# Mutations in a minibinder against a Bacteroidota metal-dependent hydrolase

The target was a metal-dependent hydrolase from Bacteroidota.

Target sequence: MTRFTTPIGEIAILHLGHASLLIQWEGKNIFIDPYSEVADYSLQPKADLILLTHHHYDHLDNKALVHIDSERTVYITSVEAAKSIHGANALKQGDSFNYEGIEIKAVYAYNIENRRDDGLPFHPRGEGNGYIMDFGGYIIYIAGDTEIIPEMRELGKIDLAFLPKNLPYTMSDEMFIKAVNLIKPAKVFPYHFFELDKESLMSKMPEGVVMITQ

Starting binder sequence: RRFKLYKEYSRERIEKLKKYFKEEKKDIRKWFKKKGGKHKKELKRNLKFVDKIMREMMKDYRNYGFFFFF

Structure prediction before any mutation:
């Protein structure tokens, strides 16, 4: 686990694999995009909060959810993903939700250049979410499945960004570096990849940005 | 319950899922071909991943008839 100090308490983050994260904060277990093919969720604690970026089967996985779900579990999802989960808090881009002092805002996540053979994008604009999680002034950006997009210019200060690097669905190396230069996070964590040239990407980080991995 | 598991068995639905994954692999192959054969390692990992997902979803469907979420 990688640990960070925030104004409202220490966080511990585990990259479970692919786009799946576990954030532990103040005795809470916060899961993002649980996926049973990259982790054994029967070995994970019960969730207090679950964030789902979108409804694709590698981000919304019922086999994972049944293990970590409880009566106290709060769900924050895209509108489309909420159709599969009773009582989920569906957020459209621009909407916010306060979870016990963490402000969570939905933002856009989509493809511009990478398209299927029929010309349709892998991720249409407006269908899925990225998330901004504000831990009392420590800001985490969960990009979800996206390319570099113009809306990234409007994110504000980002302390830690999780950015996807997964052709053909998300970013190329070039897109990833451009997104880092656009966002200028203090730290960037590449996730959602099959293959990653860590050394090459680290050598291309702009001044003031630290790339971290697990 | 928070989410419903539907028991649904249909040959038609199985064939639709097979077609979905076949088209996904076709789109992936064509995309990488347009890049001039670059990223051969990433293509191989992608196709292996799609096959793994298809096998697990087909196993779940046959054993439990789960309704798949997209």
């Amino acid at each position: 686990m990688t640990r960070f100090t925030t104004p409202i308490g220490e966080i511990a983050i585990l990259h479970l694999g692919h786009a799946s994260l576990l954030i532990q904060w103040e005795g809470k277990n916060i899961f993002i995009d649980p996926y049973s093919e990259v982790a054994d969720y029967s070995l994970q604690p019960k969730a207090d909060l679950i964030l789902l970026t979108h409804h694709h089967y590698d981000h919304l996985d019922n086999k994972a959810l049944v293990h970590i779900d409880s009566e106290r579990t709060v769900y924050i999802t895209s509108v489309e993903a909420a159709k599969s989960i009773h009582g989920a808090n569906a957020l459209k881009q621009g909407d916010s939700f306060n979870y016990e002092g963490i402000e969570i805002k939905a933002v856009y996540a989509y493809n511009i250049e990478n398209r299927r053979d029929d010309g349709l994008p892998f991720h249409p604009r407006g269908e899925g979410n990225g998330y901004i999680m504000d831990f009392g002034g420590y800001i985490i950006y969960i990009a979800g499945d996206t390319e570099i997009i113009p809306e990234m210019r409007e994110l504000g200060k980002i302390d830690l960004a999780f950015l996807p690097k997964n052709l053909p669905y998300t970013m190329s190396d070039e897109m990833f570096i451009k997104a880092v230069n656009l966002i200028k996070p203090a730290k960037v964590f590449p996730y959602h990849f099959f293959e990653l040239d860590k050394e090459s990407l680290m050598s291309k980080m702009p001044e003031g940005v630290v790339m971290i991995t697990q | 319950r928070r989410f419903k598991l539907y028991k649904e068995y249909s040959r038609e639905r199985i064939e639709k899922l097979k077609k979905y994954f076949k088209e996904e692999k076709k789109d992936i192959r064509k995309w990488f071909k347009k890049k001039g054969g670059k990223h051969k390692k990433e293509l191989k990992r992608n196709l292996k991943f799609v096959d793994k997902i298809m096998r697990e979803m087909m196993k779940d469907y046959r054993n439990y008839g789960f309704f798949f979420f997209f």

All structures and effects on binding described here were computed, and none was measured in a laboratory.

## Lys4Arg

In the Lys4Arg mutant, predicted recognition of the target was essentially unchanged. This binder loop residue traded packing against target His86 for packing and hydrogen bonds at Lys83 and Ser84, apparently an even exchange. The starting design remained the template, the best design so far and the basis for further mutations.

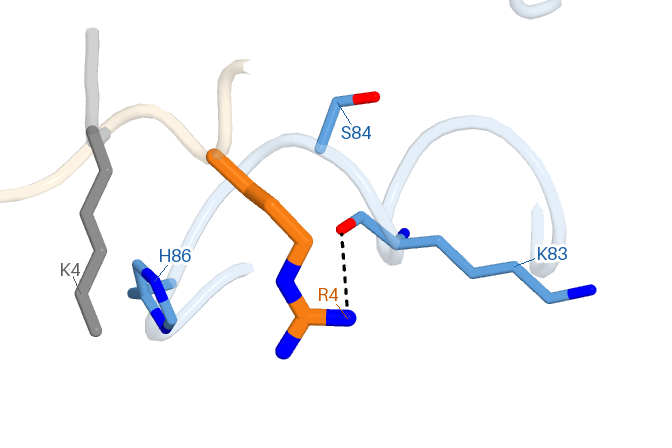
Lys4Arg, with the old side chain gray, the new one orange, and target Lys83, Ser84 and His86 blue. Only one of the repeated predictions is pictured each time, with dashes for its possible hydrogen bonds; a bond that most other predictions lack is treated as absent in the text.

## Glu24His/Asp27Phe/Phe49Leu

Glu24His/Asp27Phe/Phe49Leu was predicted to weaken binding and was dropped. In the template, Glu24 and Asp27 of helix 1 formed salt bridges with target Arg116, while Phe49 of helix 2 lay against target His18, Tyr35 and Phe194. The mutant could not be placed reliably, leaving the cause unresolved.

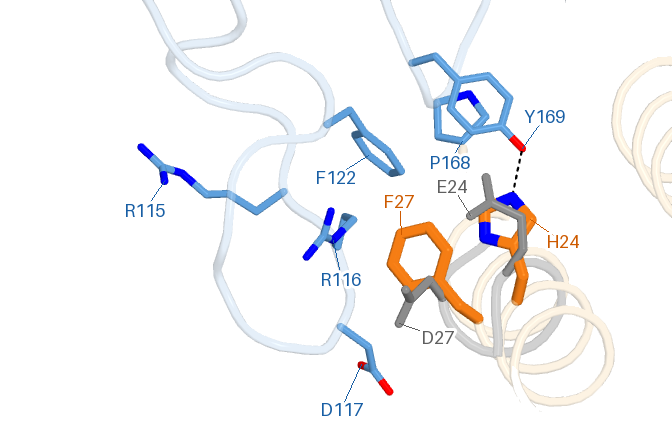
Asp27Phe and Glu24His, shown with target Arg116, Asp117 and Tyr169.

## Phe69Leu

With Phe69Leu, predicted affinity was neither gained nor lost, and the template stood. The smaller loop residue gave up packing against target Leu60 and Ser84, suggesting that this contact contributed little.

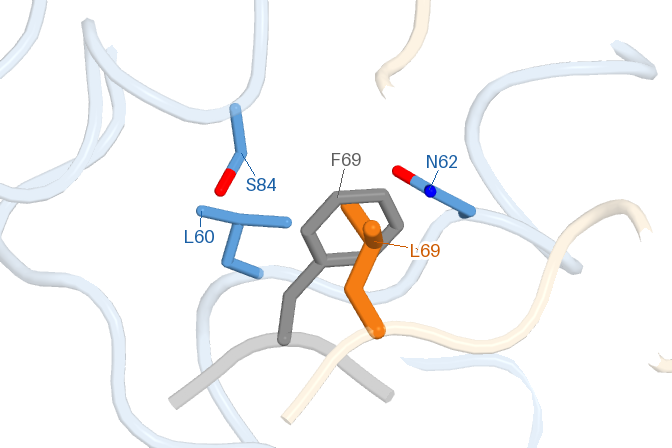
Phe69Leu, shown with target Leu60, Asn62 and Ser84.

## Glu56Asn

Glu56Asn appeared to help modelled binding greatly, and this mutant became the template. Glu56 in helix 2 had placed a negative charge beside target Glu37, whereas the neutral asparagine hydrogen-bonded to it. Relief of that repulsion probably outweighed the loss of the helix 1 salt bridges to target Arg116. Binder Glu24 also gained a hydrogen bond to target Tyr57.

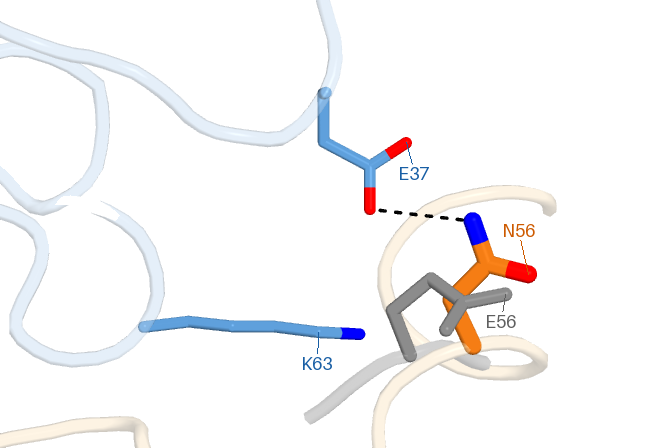
Glu56Asn, shown with target Glu37 and Lys63.

## Met57Ala/Phe66Val/Phe70Arg

When introduced into the template, Met57Ala/Phe66Val/Phe70Arg had little effect on predicted binding and was not kept. None of the replaced residues had touched the target consistently. Arg70, at the binder's C-terminus, formed salt bridges with target Glu37 and Asp61, but its proximity to target Lys63 and the loss of some helix 1 contacts may have offset them.

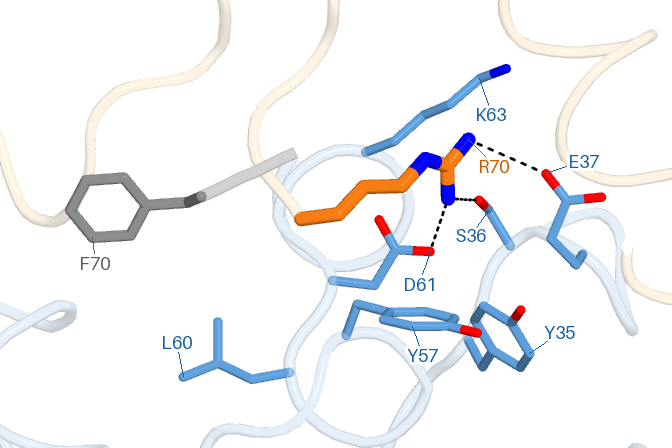
Phe70Arg, shown with target Ser36, Glu37, Tyr57, Asp61 and Lys63.

## Arg45Leu

The binder carrying Arg45Leu underperformed the template in predicted binding and was discarded. Leucine at this helix 2 position rested against target Phe194 and Glu195 but could not reproduce the arginine's salt bridge to Glu195. Charge pairing seemed more valuable here than nonpolar contact.

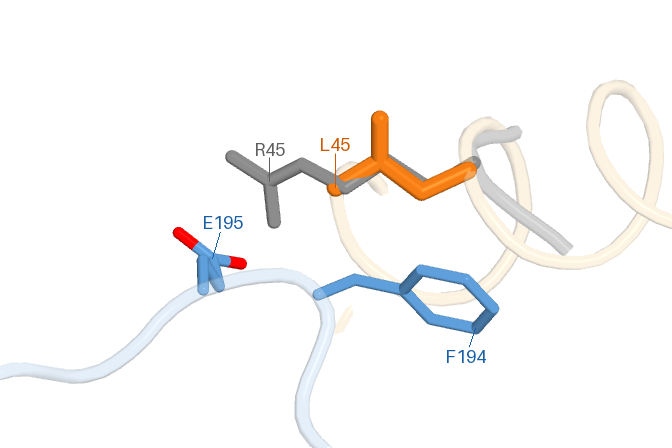
Arg45Leu, shown with target Phe194 and Glu195.

## Arg1Phe

In the Arg1Phe mutant, modelled recognition was intact but no better, so the template was retained. The binder's first residue went from grazing target His86 to packing against Val66, a nonpolar contact that may count for little at a chain end.

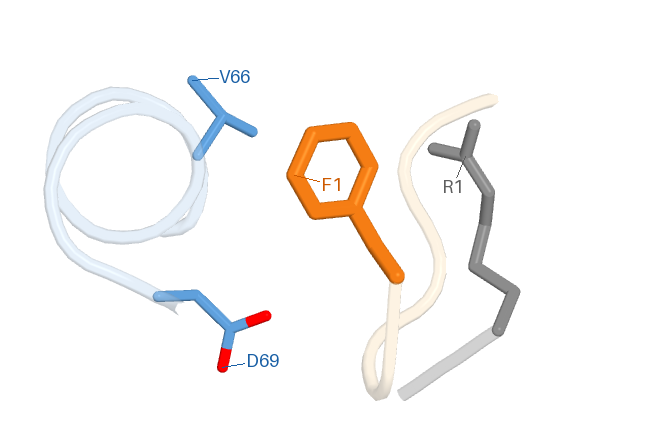
Arg1Phe, shown with target Val66 and Asp69.

## Leu5Arg/Lys26Arg/Asp60Asn

Leu5Arg/Lys26Arg/Asp60Asn was predicted to weaken binding severely and was dropped. Binder loop position 5 lost its packing against target Val66, while helical positions 26 and 60 lost salt bridges to target Asp117 and Lys63, respectively. Any of these losses could have contributed.

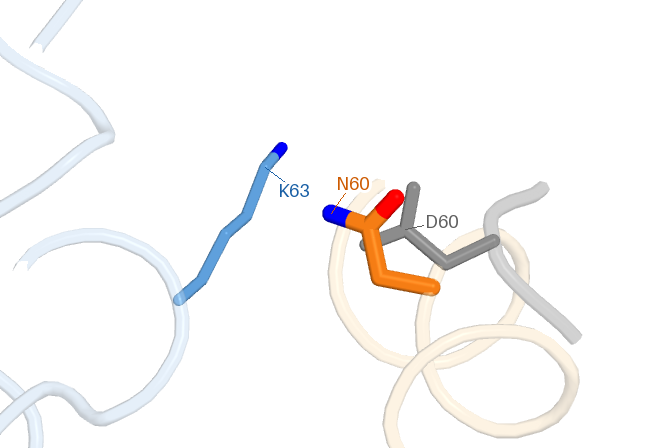
Asp60Asn, shown with target Lys63.

## Phe49His

Phe49His brought neither a gain nor a loss in computed affinity, and the template stood. Histidine preserved the packing of helix 2 against target Tyr35 and Phe194 and added a hydrogen bond to Tyr35. A polar ring apparently served as well as a nonpolar one.

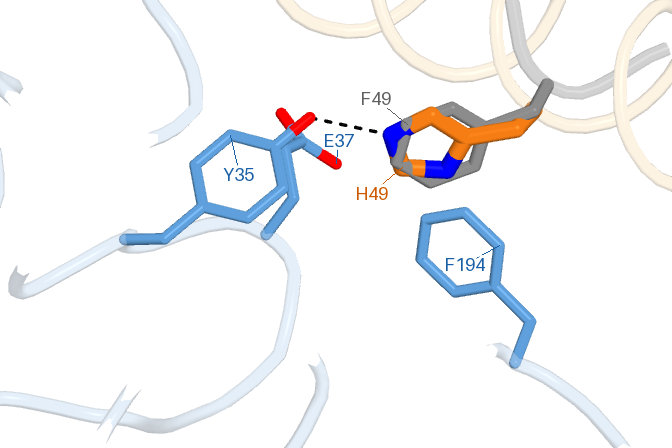
Phe49His, shown with target Tyr35, Glu37 and Phe194.

## Phe49His/Asp60Asn/Phe66Val

Phe49His/Asp60Asn/Phe66Val appeared to help predicted binding, and all three mutations joined Glu56Asn in the template. Binder His49 again hydrogen-bonded to target Tyr35, Asn60 touched target Lys63 without a salt bridge, and loop residue Val66 brushed target Asn62. Elsewhere, binder Lys4 exchanged a hydrogen bond to target Asn62 for bonds to the backbone of Lys83 and Ser84. Phe49His alone had been neutral, and no single mutation could be credited.

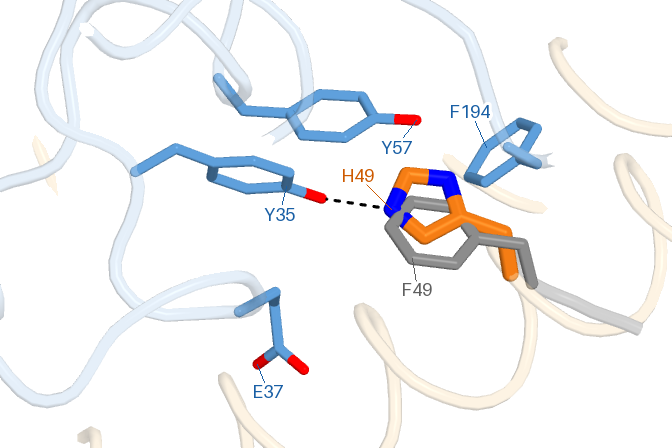
Phe49His, shown with target Tyr35, Glu37, Tyr57 and Phe194.

## Tyr64Phe

When introduced into the new template, Tyr64Phe sharply impaired predicted binding and was rejected. Tyr64, at the end of helix 2, had packed against target Lys63 and Val66 and hydrogen-bonded to His67 and, through its backbone, Asn62. Phenylalanine held none of these contacts, suggesting that the hydroxyl anchored the arrangement.

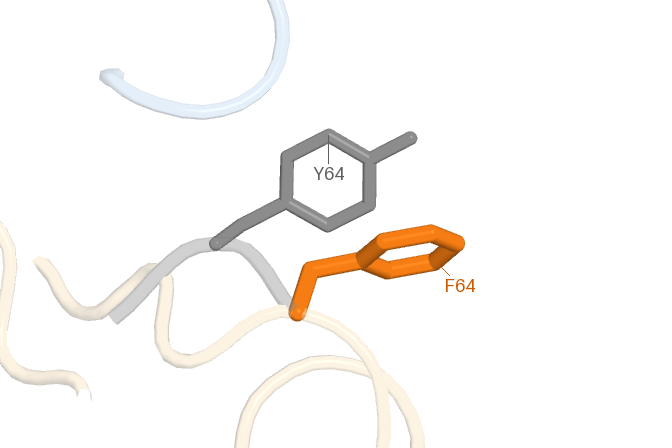
Tyr64Phe, with the old binder laid onto the new pose and no target residue close enough to draw.

## Phe70Arg

The binder carrying Phe70Arg fell far below the template in predicted binding and was discarded. Phe70 had only grazed target Tyr57. Arginine lay against target His56 and Tyr57 without the salt bridges it made in the earlier triple mutant, so its charge may have been tolerable only when paired.

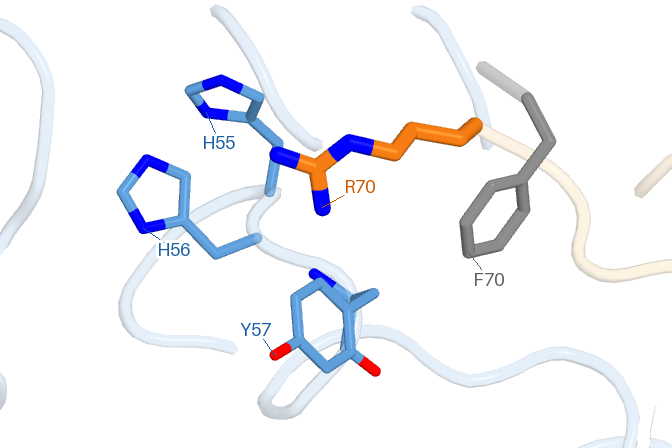
Phe70Arg, with the old binder laid onto the new pose, beside target His55, His56 and Tyr57.

## Lys52Asn

In the Lys52Asn mutant, predicted recognition was much poorer, and Lys52 was retained. The shorter, neutral side chain in helix 2 lost the salt bridge to target Glu37 and scarcely reached it. Binder Lys4 also lost its bonds to target Lys83 and Ser84, so the cause may not have been purely local.

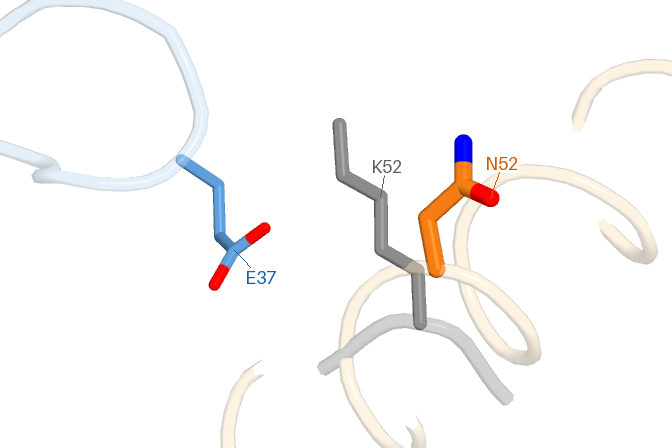
Lys52Asn, shown with target Glu37.

## Ile28Val/Lys41Arg/Tyr64Phe

Ile28Val/Lys41Arg/Tyr64Phe was predicted to weaken binding greatly and was dropped. Val28 in helix 1 touched target Pro168 as well as Tyr169, and Arg41 in helix 2 gained a salt bridge to target Glu195. Binder Phe64 again disengaged, which probably sufficed for the decline, given its effect alone.

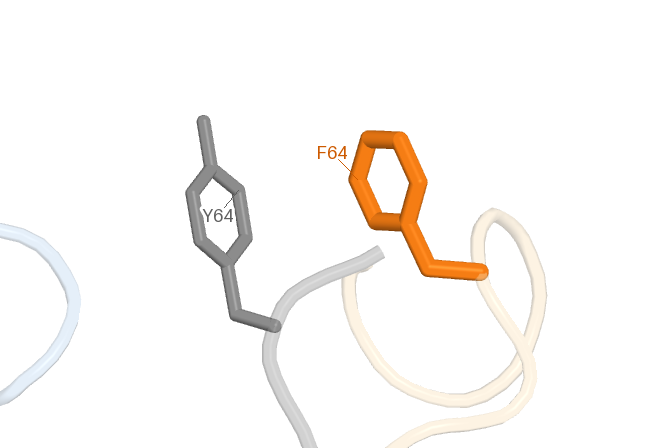
Tyr64Phe in the triple mutant, with the old binder overlaid on the new pose and no target residue near enough to draw.

## Tyr64Ile

As a result of Tyr64Ile, much predicted affinity was lost, and the template stood. Like phenylalanine, isoleucine kept none of the contacts with target Asn62, Lys63, Val66 and His67. Hydrophobic bulk alone seemed insufficient here.

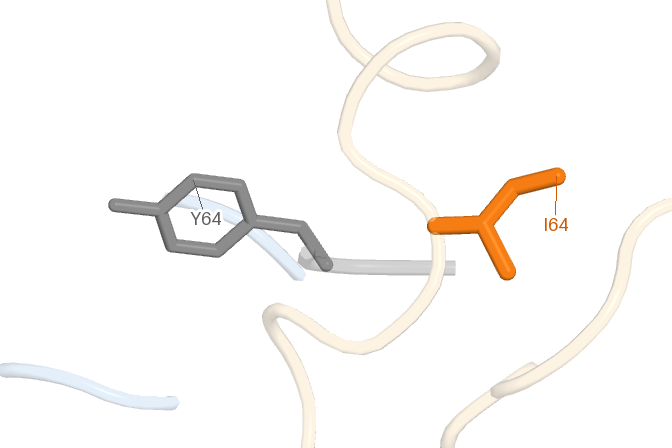
Tyr64Ile, with the old binder overlaid on the new pose and no target residue near enough to draw.

## Lys52Ala/Met57Ala/Phe70Arg

Lys52Ala/Met57Ala/Phe70Arg appeared to hurt modelled binding badly and was rejected. Binder Ala52 touched target Glu37 without a salt bridge, Ala57 still met target Tyr57, and Arg70 found no stable partner. Single mutations at positions 52 and 70 had each been damaging, so either site could have contributed.

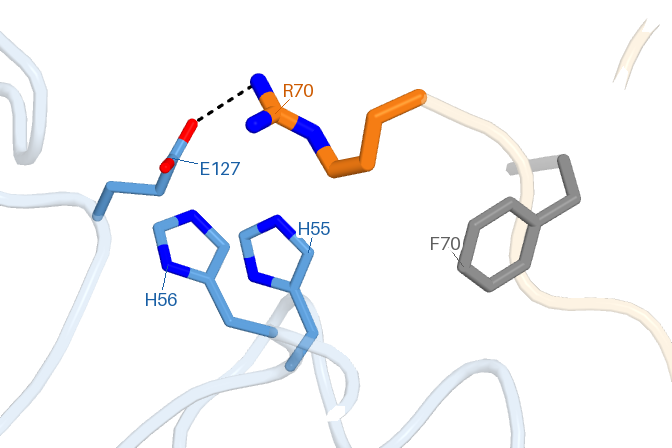
Phe70Arg, with the old binder laid onto the new pose, shown with target His55, His56 and Glu127.

## Leu5Lys/Lys52His/Ile53Ser

When introduced together, Leu5Lys/Lys52His/Ile53Ser had no clear effect on predicted binding and was not kept. Binder Lys5 preserved contact with target Asn62, while His52 lost the salt bridge to target Glu37. Ser53 in helix 2 replaced some of the isoleucine's packing with a hydrogen bond to target Tyr35, which may have compensated. The salt bridge was thus not required in every context.

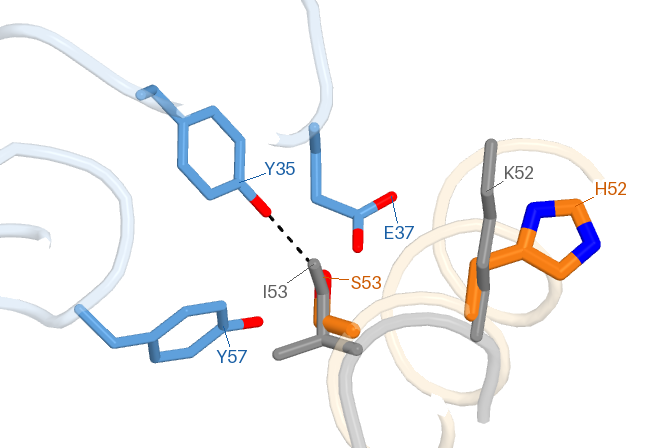
Ile53Ser and Lys52His, shown with target Tyr35, Glu37 and Tyr57.

## Asn46Ala

The binder carrying Asn46Ala greatly underperformed the template in predicted binding and was discarded. Asn46 in helix 2 had hydrogen-bonded to the backbone of target Leu167. Alanine offered only packing against target Phe194, probably a poor substitute for a bond that helped position the helix.

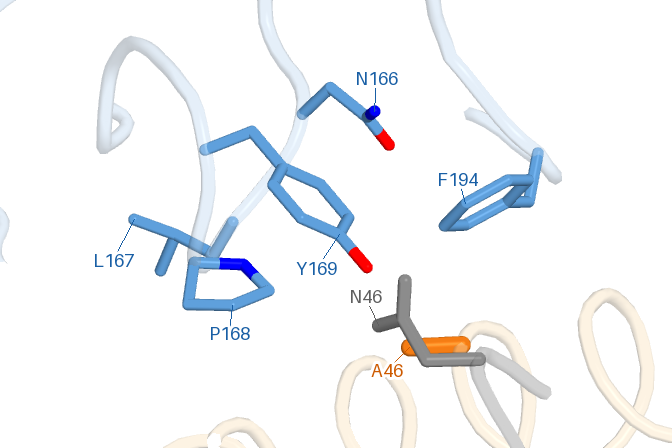
Asn46Ala, shown with target Leu167, Pro168, Tyr169 and Phe194.

## Glu56Asn with Phe49His/Asp60Asn/Phe66Val

The best design overall carried these four mutations and was predicted, with a confidently modelled interface, to bind far better than the starting design.

Final binder sequence: RRFKLYKEYSRERIEKLKKYFKEEKKDIRKWFKKKGGKHKKELKRNLKHVDKIMRNMMKNYRNYGVFFFF

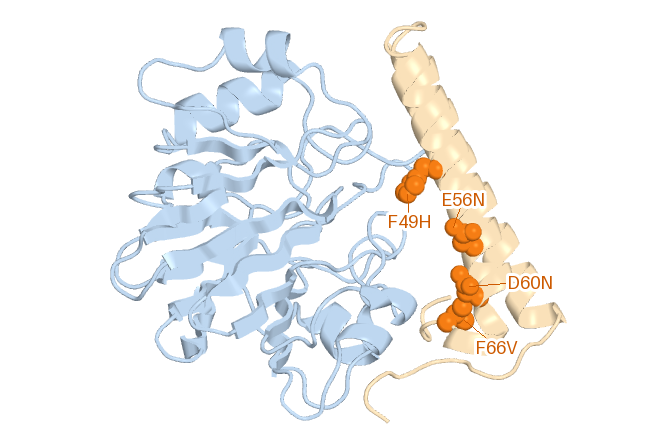
The final complex, with the target pale blue, the binder pale orange and the side chains changed by Phe49His/Glu56Asn/Asp60Asn/Phe66Val as orange spheres.

## What the predictions favored

The predictions favored a helix 2 that complemented the target's acidic residues: a neutral hydrogen-bonding Asn56 and, in most contexts, a positive Lys52 facing target Glu37, and a positive Arg45 facing target Glu195. They also favored two polar anchors, binder Asn46 on the backbone of target Leu167 and binder Tyr64 on target His67. Either phenylalanine or histidine at position 49 suited target Tyr35 and Phe194.

Outside this helix, binder aromatics Tyr20 and Phe21 covered target Tyr57, and binder Trp31 and Phe32 covered target Leu167 and Pro168, although none was varied. The N-terminal loop also engaged the target, and every much poorer mutant of the final template lost the bond from binder Lys4 to target Lys83, whether as cause or symptom.

The predictions argued against a negative charge beside target Glu37, nonpolar replacements at binder positions 45, 46 and 64, and an unpaired arginine at position 70.